# Swapping residues in a minibinder against a sigma factor sensor

The target is a sensor of an ECF-type sigma factor, from Bacteroidota.

Target sequence: MNKICKIFIAIIVFASISGATKAQENKTDKEQQIKSQKIAFFTEKIGLTPAEAEKFWPVYNDYWAIKNNIIAERKEKMSYFAENSNKMSQAELTEYADKYIKYEGQLAELLNEYHIKFKMILPIEKVMRIYQADYEFKTYLLKKIKDSGKENE

Starting binder: DEEEEEAIEEFREEMEELLEELQEAMRNGDEFAVYVTIFEIIEEFIKIVREFKGSELYEKVKEIVKKFREVVIKLVKAFFSQ

The two are predicted to dock like this:
């Protein structure tokens, strides 16, 4: 179940609250770096022409923004449950459980909606390459982790 | 010396915070937060190793980074396998 949690939670504690401002600024810069790397990686892997890229990225960014909002709402529901479950009525628990599962349906529906939009702006072989690029970006990240902190970096 | 040992301990503390953040992002299925946190971890690995190049503690730092890297790889592989 939680072999990931098992590795970490065996050990203690966080340090500080006052680091939040500096961490927030660094995280914003990192978000822009990730966006830039992802754009370059996807453009190359999909084989986007400049004209195609102009149409593709606004649509993909809209998809990603909506997806992140759904995930954020799902996170809020789980956090509320984790903090308040002993005080929640049966009706509230049912509502939360039902809504939590409905987020999975929303994410699938969102992807299907945007799949249709991708087909309107790219040849079908490049639409399939969108999904392949997402998978390959994960492999690329694993390699960057493996190489990080080694000599000649 | 004392400054170097303190920097290593600060690195350990920062890494523990980043690993907890990574786990939370993974539990929430927040793929973008996972990516951002991975990049932060990579940057910390590079920074601490570069900082200690030429130090008597260099090999100790590399071993510490190696252990954290192995944990991160295991977590990320598990997350991508879902």

Every structure and outcome here is a computed prediction, and no binding was measured.

## 1. E31A/Y35A

Binder E31 forms a salt bridge with target K138, and binder Y35 rests against target F137 and L141. Does E31A/Y35A strengthen the binder's hold?

No, predicted binding gets much weaker. The binder repositions, with A31 touching target W64 and A35 keeping only F137. Losing a charge pair and a large ring together probably explains the drop.

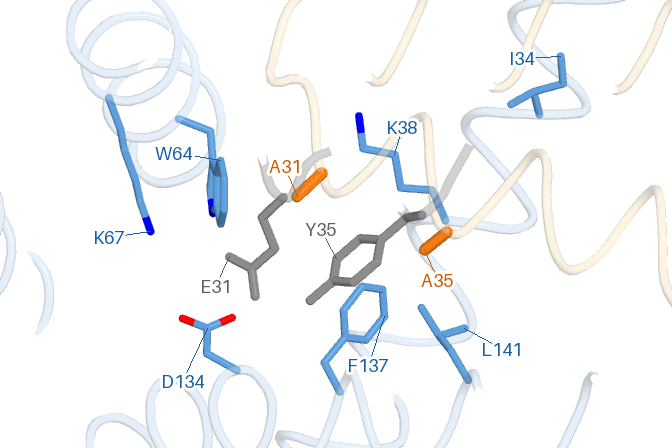
Y35A and E31A near target W64, F137 and L141, with old side chains gray, new ones orange and target residues blue. These views use one predicted model apiece and draw its polar contacts as dashes; the description keeps to bonds found in a majority of the models.

## 2. R50H/L75Y

Neither R50 nor L75 of the binder steadily touches the target. Is R50H/L75Y likely to strengthen, weaken or preserve binding?

It roughly preserves it, by this estimate. The binder settles differently, but neither new side chain finds a lasting partner, which likely explains the tolerance.

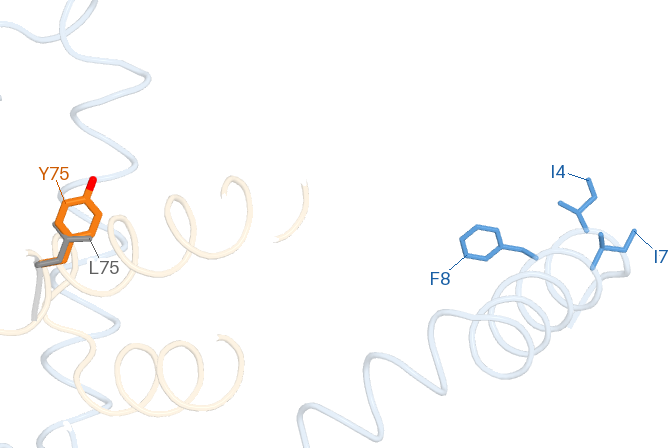
L75Y with target I4, I7 and F8.

## 3. F32Q/I73L

Binder F32 lies against target E31, I34, K35 and W64, and binder I73 against target I145 and K146. Would F32Q/I73L bind any differently from the running best?

Yes, more strongly in the model, and this variant becomes the running best. The binder moves, Q32 retains only target E31, and L73 keeps its predecessor's partners. Glutamine may suit these partly charged surroundings better than phenylalanine, though neither swap is tested alone.

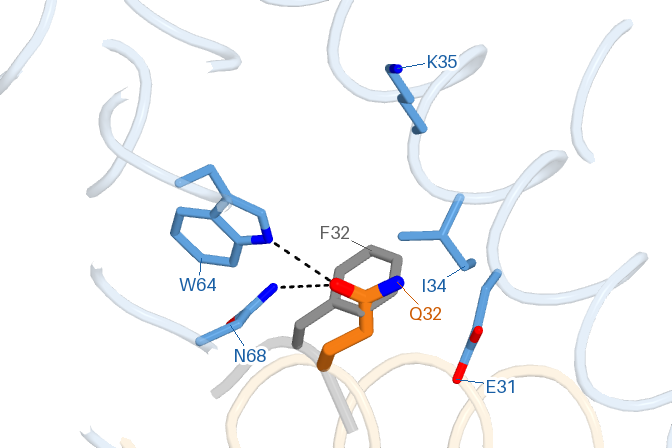
F32Q with target E31, I34, K35 and W64.

## 4. K77P/F80Y

Binder K77 touches target L142, and binder F80 covers target K138, L141 and L142. Does K77P/F80Y tighten binding?

No, predicted binding stays about where it was. P77 keeps L142, while Y80 keeps K138 and L142. Tyrosine preserves the aromatic ring, and a helix-breaking proline is perhaps tolerable so near the chain's end.

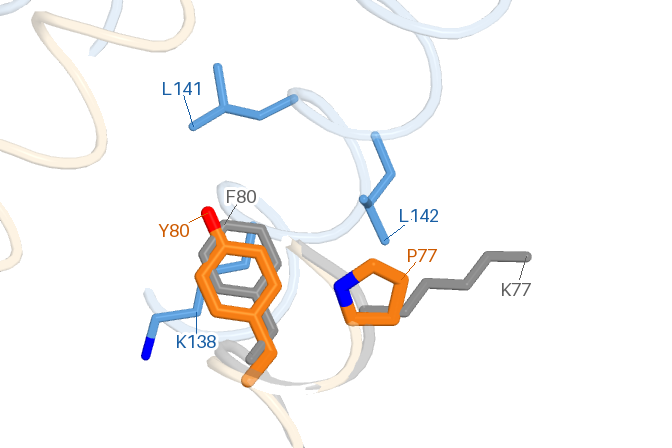
F80Y and K77P with target K138, L141 and L142.

## 5. I46V/E51K

Binder I46 grazes target G149, and binder E51 has no lasting partner on the target. What is the best estimate for I46V/E51K: stronger, weaker or unchanged?

About unchanged, by this estimate. V46 still grazes G149 and K51 engages nothing, so both positions seem peripheral.

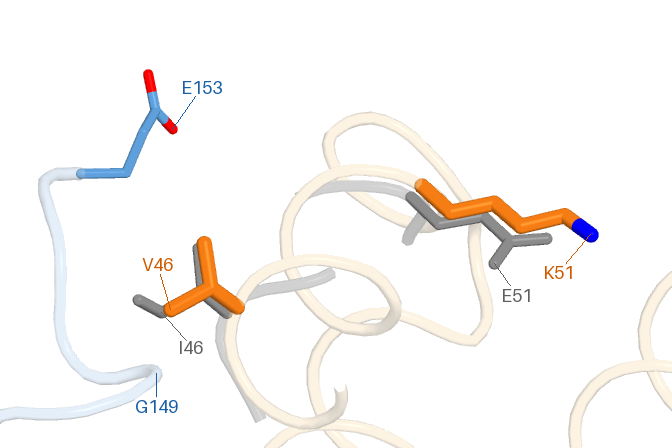
I46V and E51K with target G149 and E153.

## 6. E31S/F45I

Binder E31 pairs with target K138, and binder F45 leans on target S148. Would E31S/F45I bind differently from the running best?

Yes, it is predicted to bind more weakly. S31 touches target W64 and hydrogen-bonds to N68, while I45 keeps S148. The lost salt bridge is the likelier cause, and a neutral hydrogen bond apparently cannot replace it.

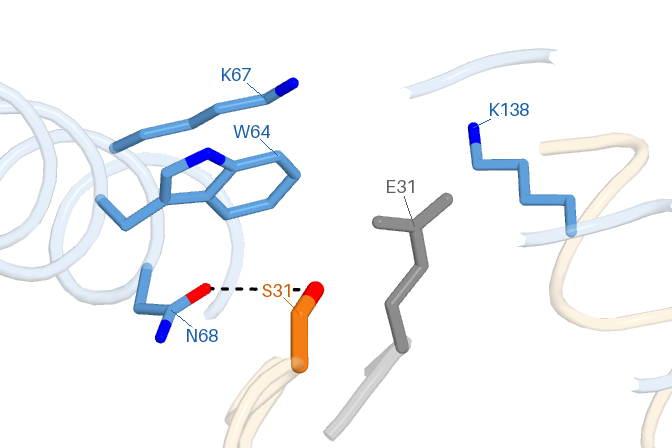
E31S with target W64, N68 and K138.

## 7. I46V/R50H

Binder I46 only brushes target G149, and binder R50 makes no steady contact. Does I46V/R50H improve the hold?

No, modelled binding stays roughly level. The contacts are unchanged, in keeping with the earlier variants carrying these swaps.

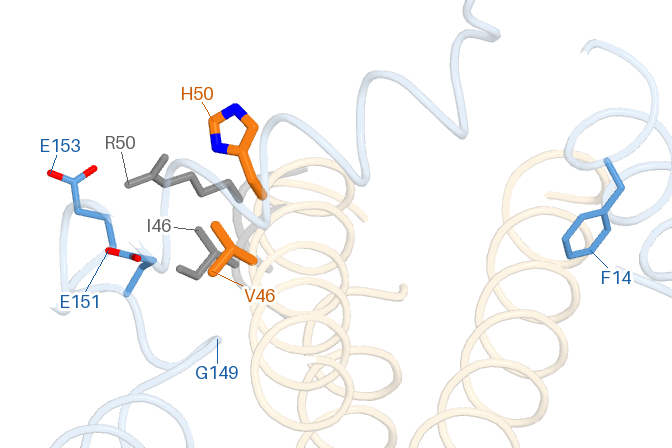
I46V and R50H with target G149, E151 and E153.

## 8. Y35F/F80M

Binder Y35 now meets target I34, F137 and L141, while binder F80 meets target K138, L141 and L142. Should Y35F/F80M strengthen, weaken or preserve binding?

It weakens it, by this estimate. F35 trades I34 for K138, and M80 loses L141. Y80 also lost L141 without evident cost, so the missing ring at 80 or hydroxyl at 35 is a better suspect.

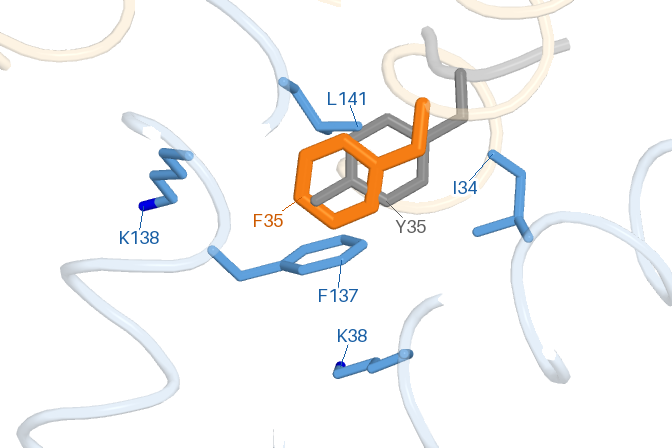
Y35F with target I34, F137, K138 and L141.

## 9. D30Y/V36A

Binder D30, in a loop, has no steady target contact, while binder V36 sits against target K30, E31 and I34. Would D30Y/V36A change binding relative to the running best?

Yes, the prediction is weaker binding. Y30 finds no partner and A36 reaches only target K30. Alanine is probably too small to fill valine's place.

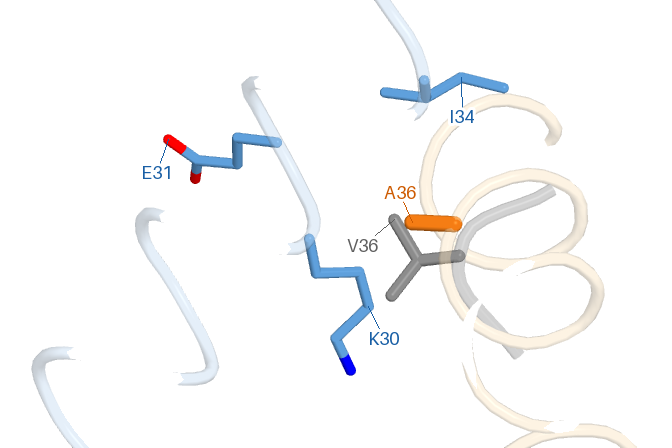
V36A with target K30, E31 and I34.

## 10. E31N/F45Y

Binder E31 bridges to target K138, and binder F45 contacts target S148. Does E31N/F45Y strengthen binding?

No, predicted binding falls sharply. N31 hydrogen-bonds to target N68, Y45 stays on S148, and binder Y58 gains a hydrogen bond to target E153. Removing the negative charge again looks costly, although the contacts do not explain why this variant fares worse than E31S/F45I.

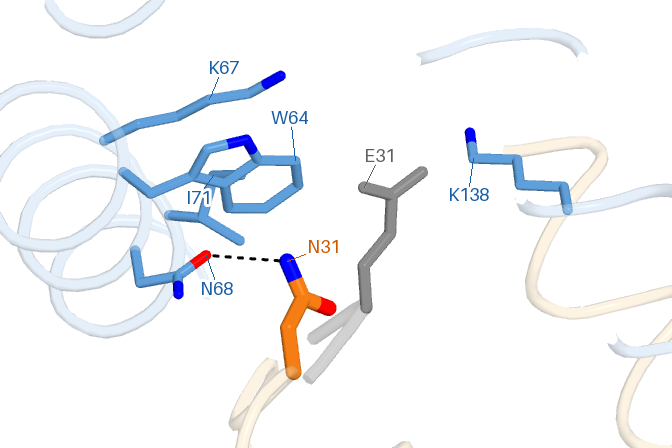
E31N with target N68 and K138.

## 11. N28S/Y35F

Binder N28 touches target K75, and binder Y35 touches target I34, F137 and L141. Is N28S/Y35F expected to strengthen, weaken or preserve binding?

It is expected to weaken it. S28 loses K75 and F35 loses I34. Either could matter, but both Y35F variants give up I34, suggesting that tyrosine fits this site better.

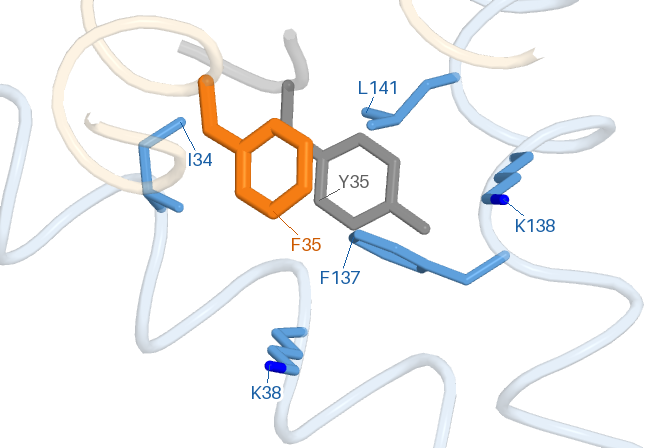
Y35F with target I34, F137 and L141.

## 12. E43Q/F80L

Binder E43 forms a salt bridge with target K30, and binder F80 lies over target K138, L141 and L142. Would E43Q/F80L bind differently from the running best?

Yes, more weakly in the model. Neutral Q43 lets go of K30, and L80 keeps only K138 and L142. The lost charge and the lost ring are both plausible causes.

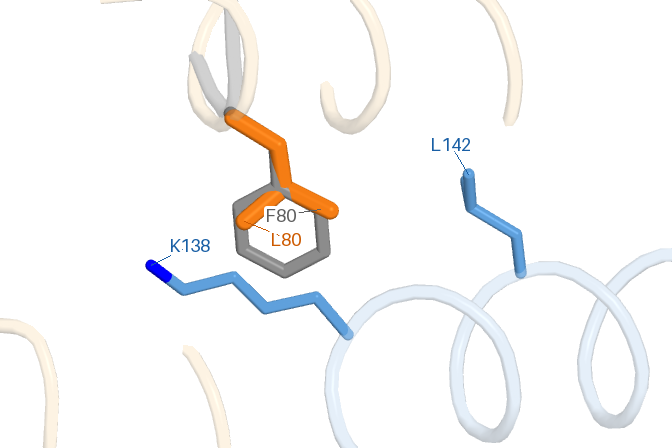
F80L with target K138 and L142, the old binder overlaid on the new pose.

## 13. F39Q/E43D

Binder F39 contacts target I34, Q37 and L141, and binder E43 pairs with target K30. Does F39Q/E43D strengthen the hold?

Yes, predicted binding strengthens, making this the running best. Q39 touches target Q33 and I34 and hydrogen-bonds to Q37 and K144, while D43 retains the salt bridge. An amide can satisfy polar neighbors as phenylalanine cannot, though the shorter acid may also contribute.

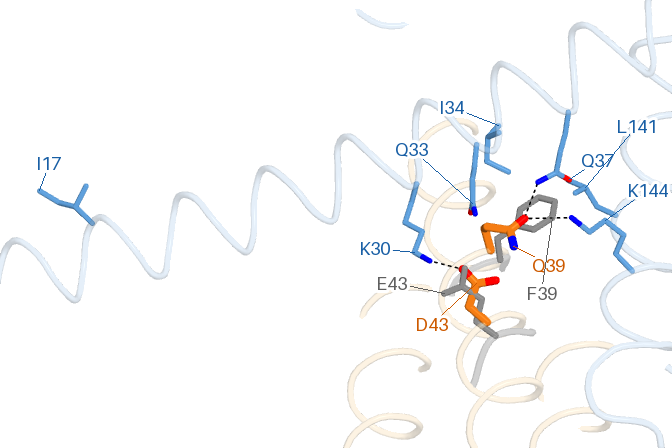
F39Q and E43D with target K30, Q33, Q37 and K144.

## 14. E31A/K77I

Binder E31 now bridges to both K67 and K138 of the target, and binder K77 touches target L142. Will E31A/K77I strengthen, weaken or preserve binding?

It weakens it greatly, by this estimate. A31 merely brushes target N68, while I77 keeps L142. Binder N28 also loses target K75, and binder Q32 loses a hydrogen bond to target W64, suggesting that the glutamate anchors its neighbors too.

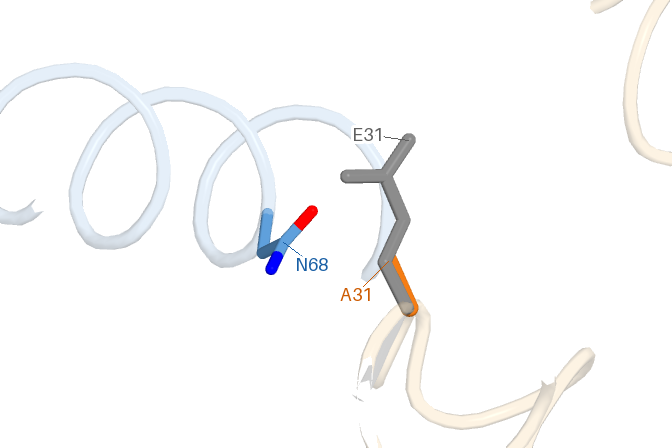
E31A with target N68, the old binder overlaid on the new pose.

## 15. R69M/F80M

Binder R69 runs along target I145, K146 and K150 and hydrogen-bonds to the S148 backbone. Binder F80 touches target K138 and L142. Would R69M/F80M bind differently from the running best?

Yes, far more weakly, the model predicts. M69 keeps I145 and K146 but loses K150 and the hydrogen bond, which methionine cannot donate. M80 adds target T139, while binder V76 loses target I145. Arginine's polar tip probably matters, though F80M may share the blame.

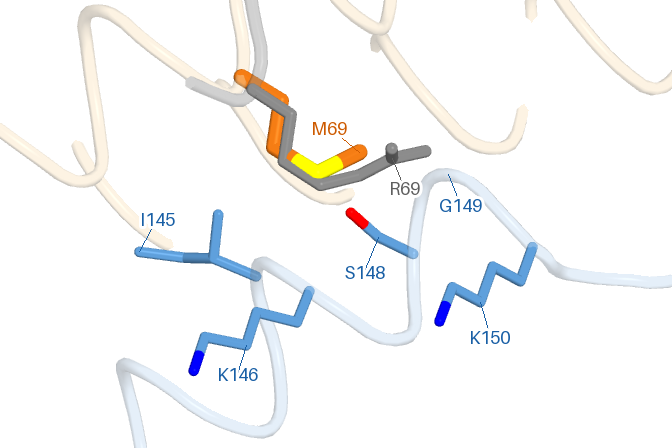
R69M with target I145, K146, S148 and K150.

## 16. D30E/Y35I

Binder D30 now touches target I71, and binder Y35 spans target I34, W64, F137 and L141. Does D30E/Y35I tighten binding?

No, predicted binding gets weaker. E30 gains a salt bridge with target K75, but I35 loses W64 and F137. Binder E31 also loses target K67, and binder Q32 its hydrogen bond to W64. Losing the ring probably outweighs the new charge pair.

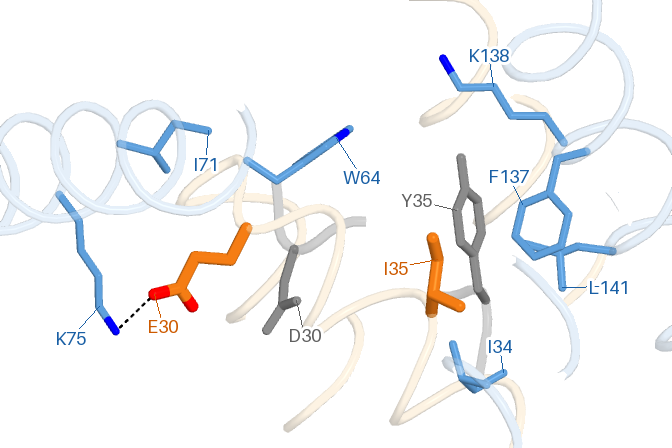
Y35I and D30E with target W64, I71, K75 and F137.

## 17. M26S/G29R

Binder M26 has no steady target contact, and loop residue G29 of the binder skims target I71 and R74. Is M26S/G29R likely to strengthen, weaken or preserve binding?

It strengthens it, by this estimate, and the variant becomes the running best. R29 forms a salt bridge with target E104 and lies along target R74, with a backbone hydrogen bond to it. Binder E31 gains contact with target W64, while S26 stays unengaged. Arginine's reach likely drives the gain despite R74's like charge, though its effect is not isolated.

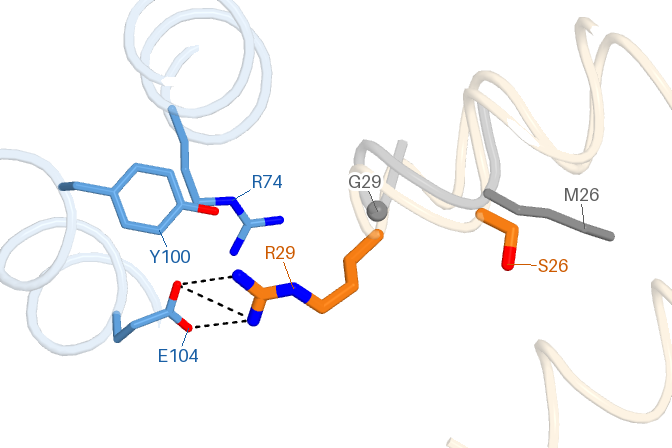
G29R and M26S with target R74, Y100 and E104.

## What this target wants from a binder

The overall best carries M26S/G29R/F32Q/F39Q/E43D/I73L. It is predicted to bind far better than the starting design, with a confidently modelled interface.

Final binder: DEEEEEAIEEFREEMEELLEELQEASRNRDEQAVYVTIQEIIDEFIKIVREFKGSELYEKVKEIVKKFREVVLKLVKAFFSQ

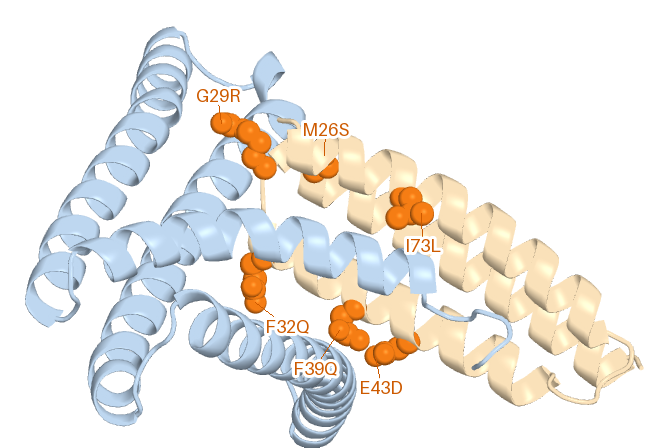
The final complex, with the target pale blue, the binder pale orange and side chains changed from the start as orange spheres.

Because the swaps come in pairs, preferences at single positions are inferences. The predictions favor acids facing the target's lysines: glutamate at binder 31 for K67 and K138, and an acid at binder 43 for K30. They favor arginine at binder 29 to reach target E104, and at binder 69 to bond with the target's S148 backbone. Glutamine appears to suit the partly polar sites at binder 32 and 39.

For nonpolar contact, the predictions favor tyrosine at binder 35 against target I34, W64, F137 and L141, valine over alanine at binder 36, and an aromatic ring at binder 80. Binder I38, I42, V72, L73 and V76 surround target I145, though most go untested. Binder positions 46, 50, 51 and 75 tolerate the swaps tried.

The changes to avoid, by these predictions, are neutralizing binder 31 or 43, replacing Y35 or R69, shrinking N28 or V36, and removing the ring at 80.